# Fitting a nanobody to a ChrR-like cupin

How can a small binder cover a surface where oily side chains sit next to charged ones? Burying nonpolar groups is generally helpful, but polar groups that lose their water need new partners. A site on a ChrR-like cupin domain-containing protein from Bacillales poses this problem across its strands, loops and a helix.

Target sequence: METENKHKLIKWEEMNWEPGIYENTEMSYLYEDEQGRLCFLVKLHPGSFIPMHDHPRREFAYLIKGDLILNENEVMKEGDFLTAGLAESHDVRTENGALLYVFIDYHVIRQRIVEIETTS

Starting nanobody: QGQLVESGGGLVQPGGSLRLSCADAGDLFRFSILAWYRQAPGKERELVARIGLRGVTDYADFVKGRFTISRDNAKSTLYLQMNSLKPEDTAMYYCARIPLGSYSGEFDYWGQGTRVTVSA

Structure prediction before any mutation:
Amino acid sequence: METENKHKLIKWEEMNWEPGIYENTEMSYLYEDEQGRLCFLVKLHPGSFIPMHDHPRREFAYLIKGDLILNENEVMKEGDFLTAGLAESHDVRTENGALLYVFIDYHVIRQRIVEIETTS
Amino acid sequence: QGQLVESGGGLVQPGGSLRLSCADAGDLFRFSILAWYRQAPGKERELVARIGLRGVTDYADFVKGRFTISRDNAKSTLYLQMNSLKPEDTAMYYCARIPLGSYSGEFDYWGQGTRVTVSA
């Protein structure tokens, strides 16, 4: 009998780190499925600043290590949870660095058709 | 933000094949969920296929194994291989880019489209 176990374990030492969207950040992708669920880690190096941004799909973030300052005065500490969606913008800073786990379920986002500006 | 440029459309007979390409001049290709949409005359645009950041795919039911979506992050290019084409596949085909984050209120982009005509 062939045994097939589809659980997935990713060991810390096997993670692949790639440059992130923002300067001084890195991302490591953990999981993606056909239902549109996406999990990844974000590493913010000391002194990182992520400018004010919006969230096209609702994001769920858990702060594994370090601390963040949101919108100048809201402190997110190790162990804290943050969620943000459309029109729920913030900027993010860290002096000492941070490690975040992020989950996005982009399957639940309504499929909008957005007209791209024509250049006629 | 980038500009998406579709190509590869044309006129084919039923049962024929086409390969569509979508080139992205922007920086966000590898940080985006990518998709092909189509719009037939008199119909609403509809999702054809979606591919995630790590290559996990999802297809509309009408595809029934005839099309294959793929991405080449090194070339910032999205593809749709279309086989066993039917007259009902006649439509304008658009590629779309859904980035993880945005500084603007618009997150879903698509290009000007490429026309596919399947005629007896």
């Amino acid at each position: 009998m062939e045994t097939e176990n589809k659980h997935k374990l990713i060991k810390w030492e096997e993670m692949n780190w790639e440059p992130g969207i923002y300067e001084n950040t890195e991302m490591s992708y953990l999981y993606e499925d056909e239902q549109g669920r996406l999990c990844f880690l974000v590493k913010l190096h000391p002194g990182s600043f992520i400018p004010m941004h919006d969230h096209p799909r609702r994001e769920f973030a858990y702060l594994i290590k370090g601390d963040l300052i949101l919108n100048e005065n809201e402190v997110m500490k190790e162990g804290d949870f943050l969620t943000a969606g459309l029109a729920e913008s913030h900027d993010v800073r860290t002096e000492n660095g941070a490690l975040l786990y992020v989950f996005i379920d982009y399957h639940v986002i309504r499929q909008r058709i957005v007209e791209i500006e024509t250049t006629s | 933000q980038g500009q998406l440029v579709e190509s590869g459309g044309g006129l084919v007979q039923p049962g024929g094949s086409l390969r569509l390409s979508c080139a992205d001049a922007g920086d966000l290709f590898r940080f985006s969920i990518l998709a092909w949409y189509r719009q037939a005359p008199g119909k609403e645009r509809e999702l054809v296929a979606r591919i995630g950041l790590r290559g996990v795919t999802d297809y509309a039911d009408f595809v029934k194994g005839r099309f294959t979506i793929s991405r080449d992050n090194a070339k910032s290019t999205l593809y749709l291989q279309m086989n066993s084409l039917k007259p009902e596949d006649t439509a304008m085909y658009y590629c779309a880019r859904i980035p993880l984050g945005s500084y603007s209120g618009e997150f879903d982009y698509w290009g000007q489209g490429t026309r596919v005509t399947v005629s007896a």

Numbering runs sequentially along each chain, not by an antibody scheme. All structures here are modeled, and every verdict on binding is a prediction drawn from them, not a measurement. Each trial mutates the current lead, which is initially the starting nanobody.

## Trial 1: F31L/I33A/L100T

The combination F31L/I33A/L100T is computed to be strongly unfavorable. In the current lead, CDR1 residues Phe31 and Ile33 rest on the target's Gly20/Ile21/Met27 patch and Tyr106, respectively, while Leu100 in CDR3 meets target Ile21 and Phe40. Each mutation removes nonpolar surface, a plausible cost, but the variant cannot be placed reliably on the target.

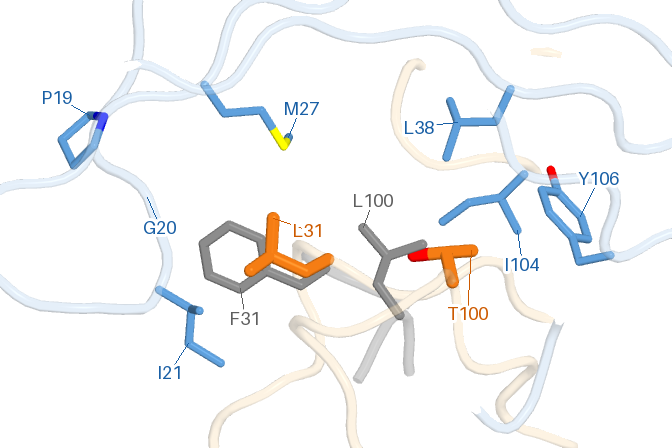
L100T and F31L near target Ile21, Met27 and Tyr106, with old side chains gray, new ones orange and target residues blue. In every panel, a dashed line is a polar contact in that particular model; the discussion ignores those that don't recur across predictions.

## Trial 2: F31L/I98T

F31L/I98T is also computed to be strongly unfavorable. The binder gives up the Phe31 ring, and Ile98, which lies against target Arg57, becomes smaller and more polar. No dependable pose emerges to show which loss matters more.

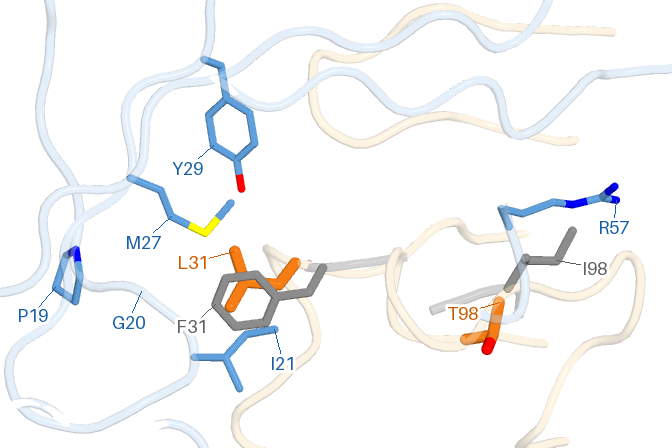
F31L and I98T with target Gly20, Ile21, Met27 and Arg57.

## Trial 3: L53F/V56F

In CDR2, L53F/V56F is computed to be unfavorable. Binder Leu53 touches target Tyr29, Val56 lies along target Glu32 to Glu34, and both hydrogen-bond to Glu32 through their backbones. Larger rings might disturb this arrangement, though the variant's placement is too uncertain to tell.

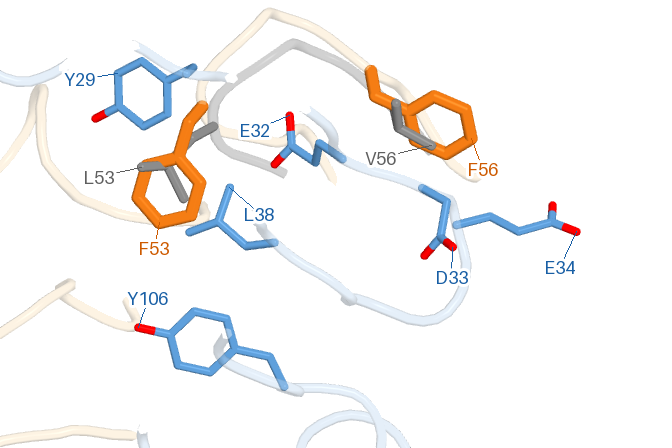
L53F and V56F beside target Tyr29 and Glu32 to Glu34.

## Trial 4: F31L/L100T

Pairing F31L with L100T is computed to be strongly unfavorable, again without a trustworthy pose. Binder Ile33 is intact this time, so a large penalty does not require its loss. Weaker packing around target Ile21, which both original side chains touch, is a possible cause.

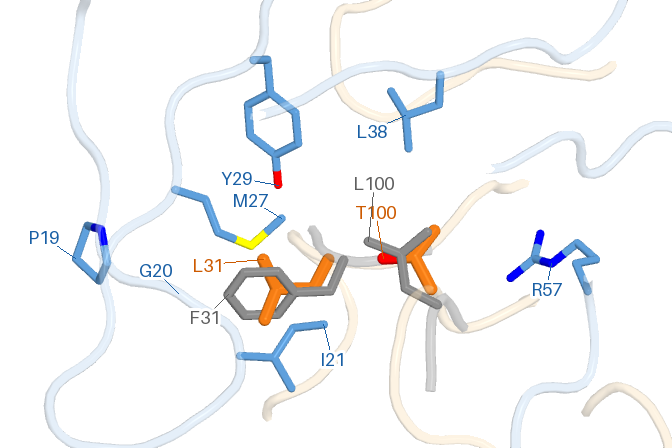
L100T and F31L near target Ile21, Met27 and Leu38.

## Trial 5: L100V/Y103M

The CDR3 mutations L100V/Y103M are computed to be unfavorable. Valine has less reach than leucine toward target Ile21 and Phe40, and methionine lacks the ring that meets target Tyr22 and Pro51. Shape may matter as well as hydrophobicity, but the new contacts remain unresolved.

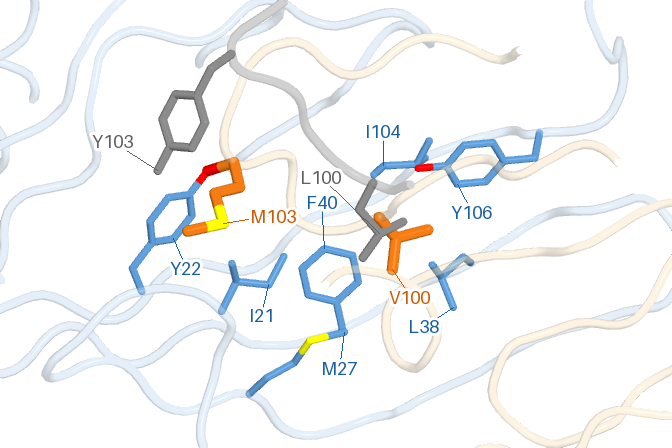
L100V and Y103M with target Ile21, Tyr22 and Phe40.

## Trial 6: T57S

T57S is computed to be neutral. Threonine and serine alike only graze target Glu34, so the deleted methyl group probably contributes little. The starting nanobody remains the current lead.

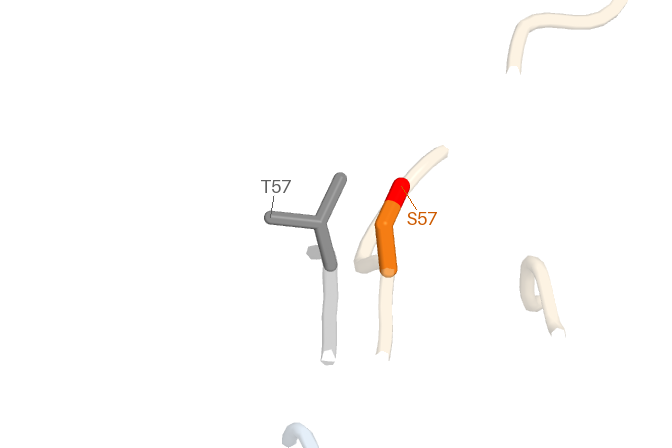
T57S, with no target residue near enough to draw.

## Trial 7: L53I/R54I/P99S

Together, L53I/R54I/P99S are computed to be favorable, and this variant becomes the current lead. Binder Ile53 preserves leucine's contacts. Ile54 keeps arginine's packing on target Tyr29 and Glu32 and its backbone hydrogen bond, while adding target Tyr31 and Leu38. A branched nonpolar side chain plausibly suits this strand surface, although its contribution is not isolated.

In CDR3, Ser99 gives up proline's faint contact with target Pro56, and Ser102 loses its backbone bond to target Asp54.

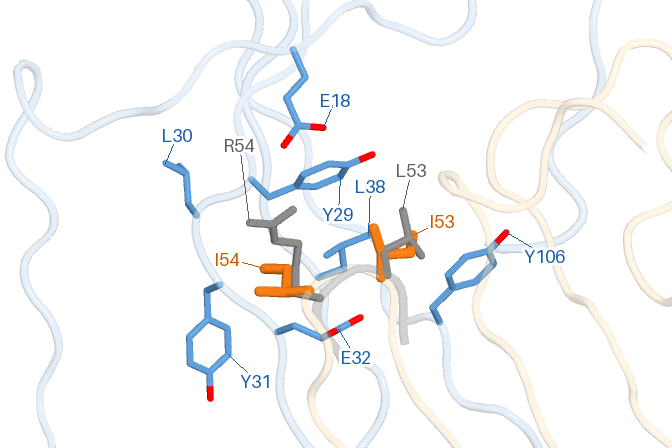
R54I and L53I against target Tyr29, Tyr31, Glu32 and Leu38.

## Trial 8: I54N

On its own, I54N is computed to be unfavorable. Asparagine still engages target Glu32 but leaves Tyr29, Tyr31 and Leu38, suggesting that nonpolar packing matters here. Binder Val56 also loses its bond to Glu32, and Tyr103 leaves target Tyr22 and Pro51.

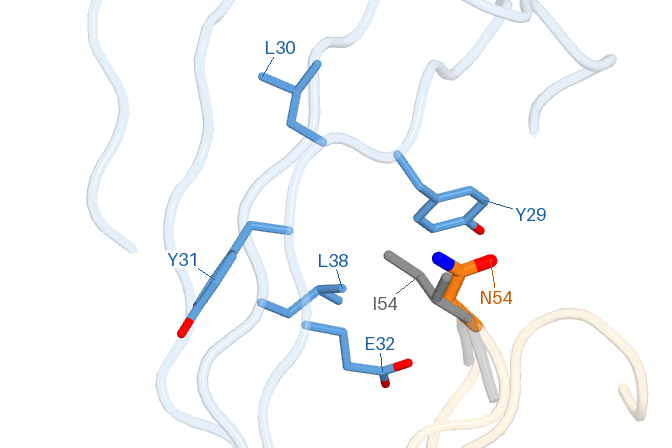
I54N with target Tyr29, Tyr31, Glu32 and Leu38.

## Trial 9: F31L/G52I/L100T

For F31L/G52I/L100T, the computed effect is strongly unfavorable, and no reliable pose results. Binder Leu100 covers target Leu38, Phe40 and Tyr106 in the current lead, a patch likely ill suited to threonine. Gly52 only skims target Glu32, and its replacement cannot be judged alongside an already costly pair.

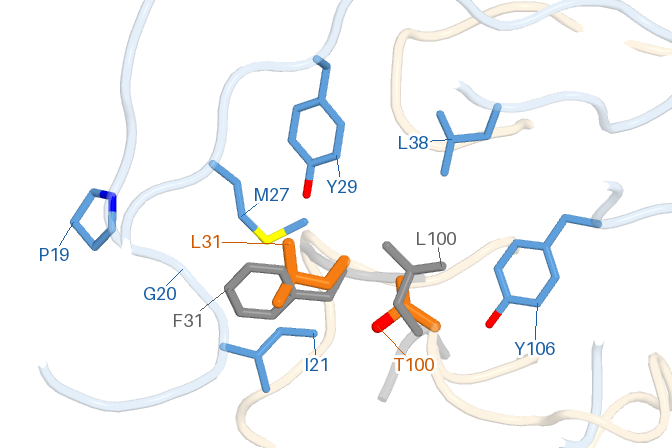
L100T and F31L overlaid on the earlier design's pose, near target Ile21, Met27, Leu38 and Tyr106.

## Trial 10: S99Y

S99Y is computed to make little difference and is not carried forward. Tyrosine reaches target Ile21, whereas serine has no stable partner. The pose shifts: binder Glu106 forms a salt bridge with target Arg112, and Phe107 meets target Ile109. Meanwhile Leu100 leaves target Leu38, and Tyr103 leaves target Tyr22 and Pro51. Gains and losses appear to cancel.

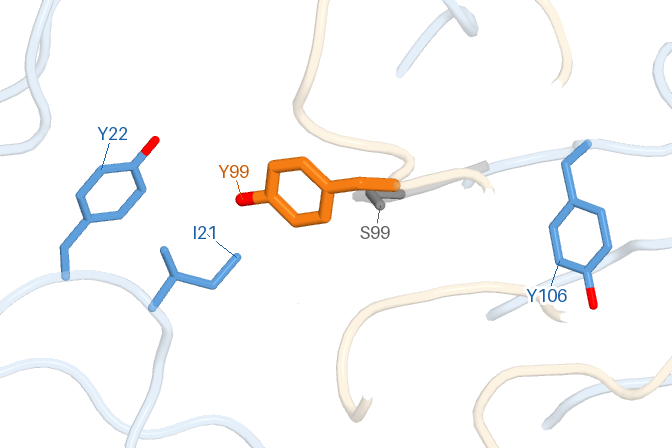
S99Y near target Ile21, Tyr22 and Tyr106.

## Trial 11: F31L/S99D/G105D

F31L/S99D/G105D is computed to be strongly unfavorable. Neither binder Ser99 nor Gly105 has a lasting target contact to lose, so suspicion falls again on the missing Phe31 ring. With the pose undetermined, the added negative charges could also contribute.

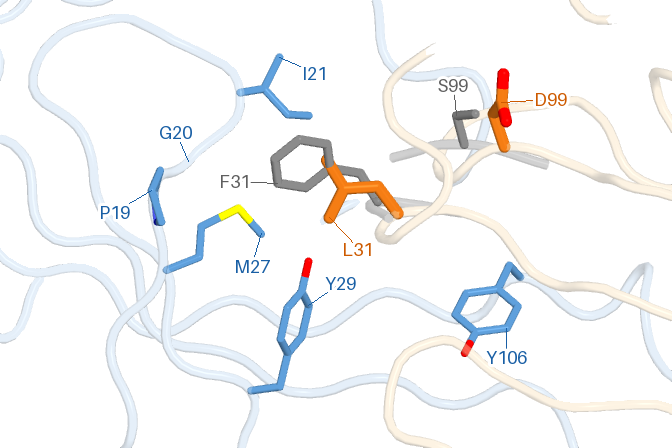
F31L and S99D with target Gly20, Ile21, Met27 and Tyr106.

## Trial 12: I54L/V56F

The computed outcome of I54L/V56F is unfavorable. Leucine branches farther from the backbone than isoleucine and loses the contact with target Leu38. Binder Phe56 still lies along target Glu32 to Glu34, but the backbone bonds from positions 55 and 56 to Glu32 disappear. Either mutation could be responsible.

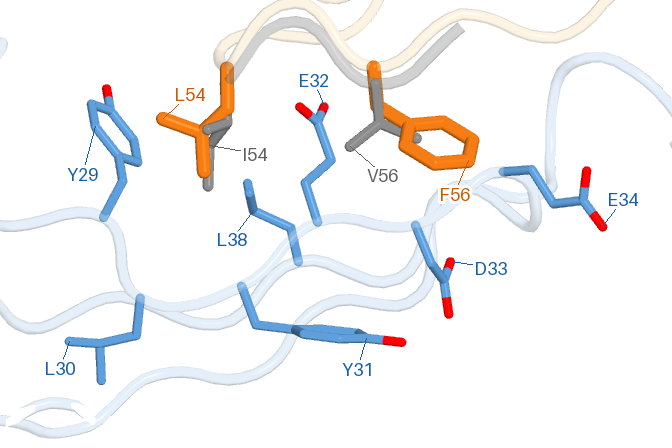
I54L and V56F beside target Tyr29, Glu32, Glu34 and Leu38.

## Trial 13: G55S/S102Y

G55S/S102Y is computed to be favorable, and both mutations join the current lead. Binder Ser55 loses glycine's backbone bond to target Glu32. Where Ser102 only brushes target Tyr22, tyrosine also brushes Met52, His53, Asp54 and Pro56. Such light contacts do not clearly explain the gain.

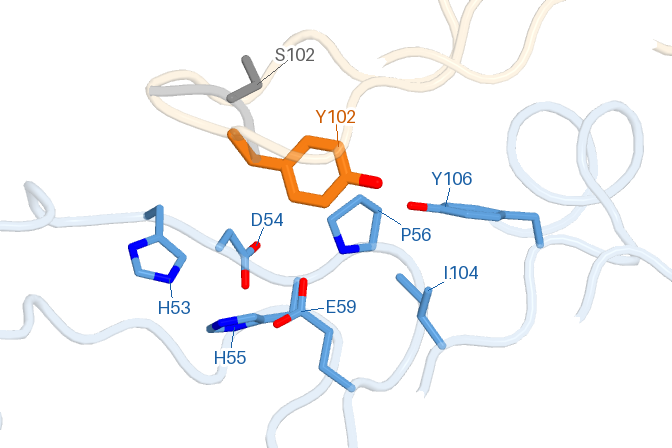
S102Y near target His53, Asp54 and Pro56.

## Trial 14: G52L/I98L

Introducing G52L/I98L is computed to be strongly unfavorable. Binder Leu52 presses on target Glu32 and Glu34, while position 98 trades packing on target Ile109 for a glancing contact with Arg57. Crowding where glycine once sat, or the lost helix contact, could account for the penalty.

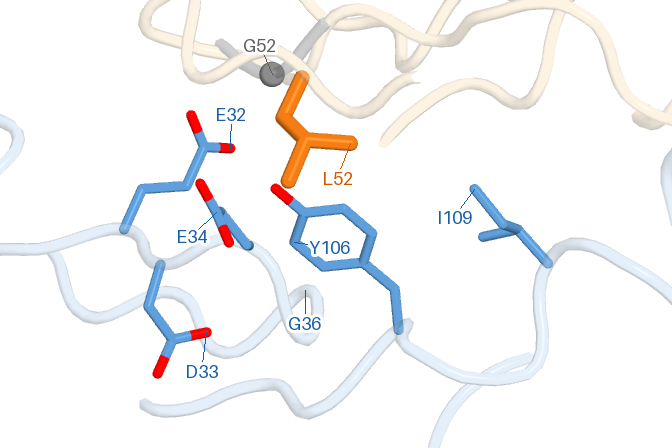
G52L with target Glu32, Asp33 and Glu34.

## Trial 15: R50K/V56N/Y102W

R50K/V56N/Y102W is computed to be unfavorable. Binder Lys50 retains arginine's bond to the target Glu34 backbone, and Asn56 bonds to the Glu32 backbone but packs only against Asp33. Trp102 reaches target Phe40, Val42 and Ile50 and hydrogen-bonds to Tyr22 and Glu59. The pose shifts, with binder Leu100 exchanging target Leu38 for Ile104. Extensive new contacts apparently do not repay the rearrangement.

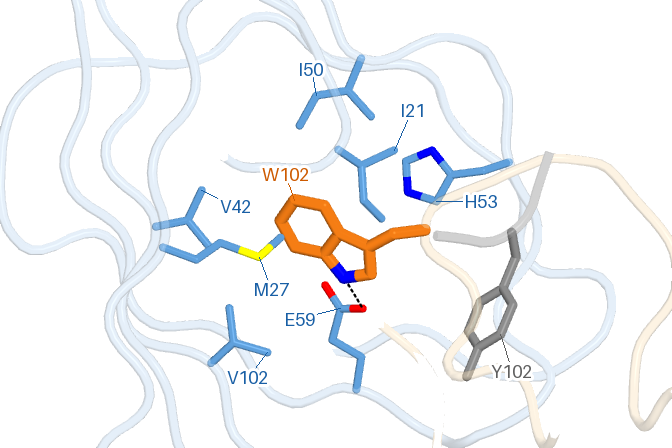
Y102W among target Val42, Ile50, His53 and Glu59.

## Trial 16: I98F

The single mutation I98F is computed to be favorable and enters the current lead. Phenylalanine keeps the contact with target Ile109 and adds Tyr106, suggesting that a broad ring spans this surface better. Elsewhere, binder Ile33 gains target Ile109, and framework Arg45 gains target Ile116.

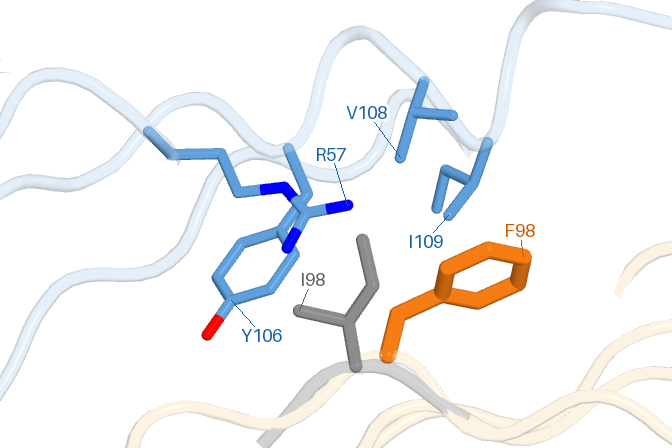
I98F beside target Tyr106 and Ile109.

## Trial 17: I53F/V56F

With I53F/V56F, the computed result is unfavorable. Binder Phe53 adds target Leu38 and Tyr106 to its Tyr29 contact, and Phe56 preserves valine's interactions. However, binder Phe98 loses target Ile109 and Leu100 loses target Leu38, so the bulkier CDR2 may be competing with CDR3.

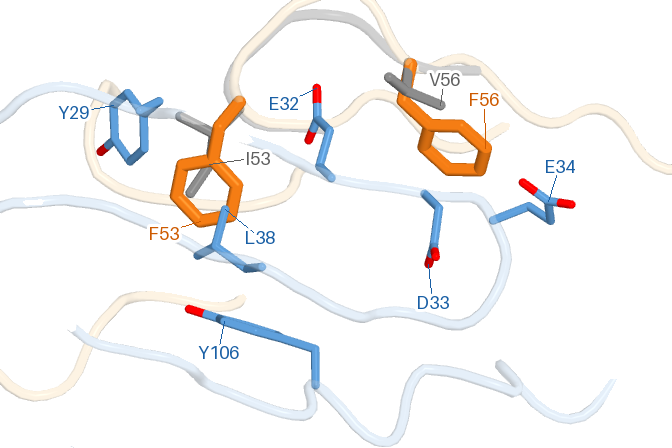
V56F and I53F near target Tyr29, Glu32, Leu38 and Tyr106.

## Trial 18: F31M/Y102T

F31M/Y102T is computed to be unfavorable. Binder Met31 holds target Ile21 but loses Gly20 and Met27. Thr102 hardly reaches target His53, on which Tyr102 rests in the current lead. Both mutations remove a flat ring, and either may contribute.

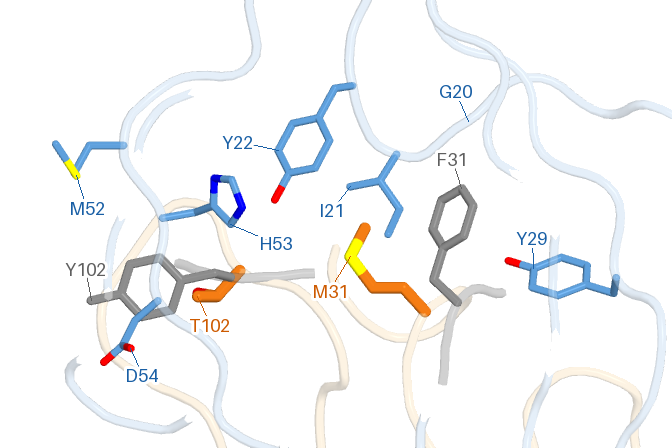
F31M and Y102T with target Gly20, Ile21 and His53.

## Trial 19: I33Y/V56P

The pair I33Y/V56P is computed to be unfavorable. Binder Tyr33 keeps target Tyr106 and Ile109 and adds hydrogen bonds to Glu32 and Gly36. Pro56, which has no backbone NH, loses the bond to target Glu32, along with packing on Glu34. These losses may outweigh the new bonds, or tyrosine may itself fit poorly.

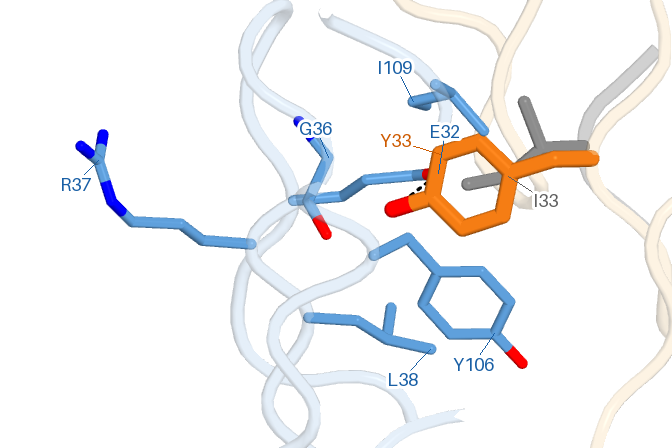
I33Y among target Glu32, Gly36, Tyr106 and Ile109.

## The design carrying L53I/R54I/G55S/I98F/P99S/S102Y

The best design overall comes from trial 16. Its predicted binding is far better than that of the starting nanobody, and its interface is modeled with moderate confidence.

Final sequence: QGQLVESGGGLVQPGGSLRLSCADAGDLFRFSILAWYRQAPGKERELVARIGIISVTDYADFVKGRFTISRDNAKSTLYLQMNSLKPEDTAMYYCARFSLGYYSGEFDYWGQGTRVTVSA

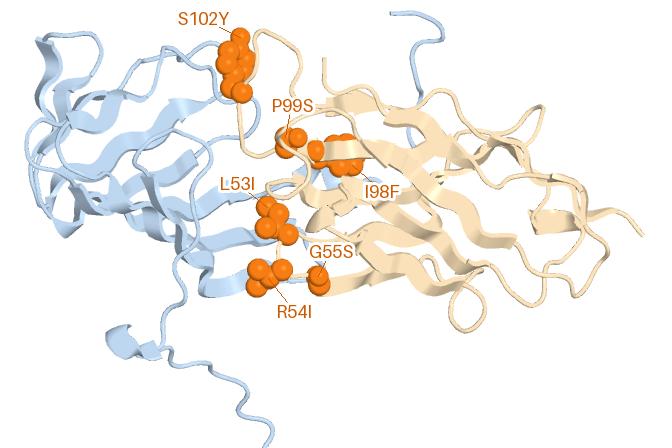
The final complex, with the target pale blue, the binder pale orange and side chains that differ from the start as orange spheres.

## What this target wants from a binder

The predictions favor well-fitted nonpolar side chains. In CDR1, that means Phe31 over target Gly20, Ile21 and Met27, and Ile33 against target Tyr106 and Ile109. In CDR3, it means Phe98 on that same pair, Leu100 on target Leu38, Phe40 and Tyr106, and, more tentatively, Tyr102 beside target His53.

In CDR2, they favor compact, branched Ile53, Ile54 and Val56, which pack along the target between Tyr29 and Glu34 while their backbones bond to Glu32. Single mutations support Ile54 and Phe98 most directly; the other preferences rest on combined changes.

Around this core, the model pairs binder Arg30, Asp58 and Asp108 with target Glu18, Arg112 and Arg57, respectively, and lays the framework along target Gln111 to Ile116. The importance of these contacts is untested.

The predictions argue against removing the Phe31 ring, shrinking Leu100, placing a small polar residue at binder position 54, adding bulk at 52, 53 or 56, or putting proline at 56. They favor a new contact chiefly when the surrounding packing survives it.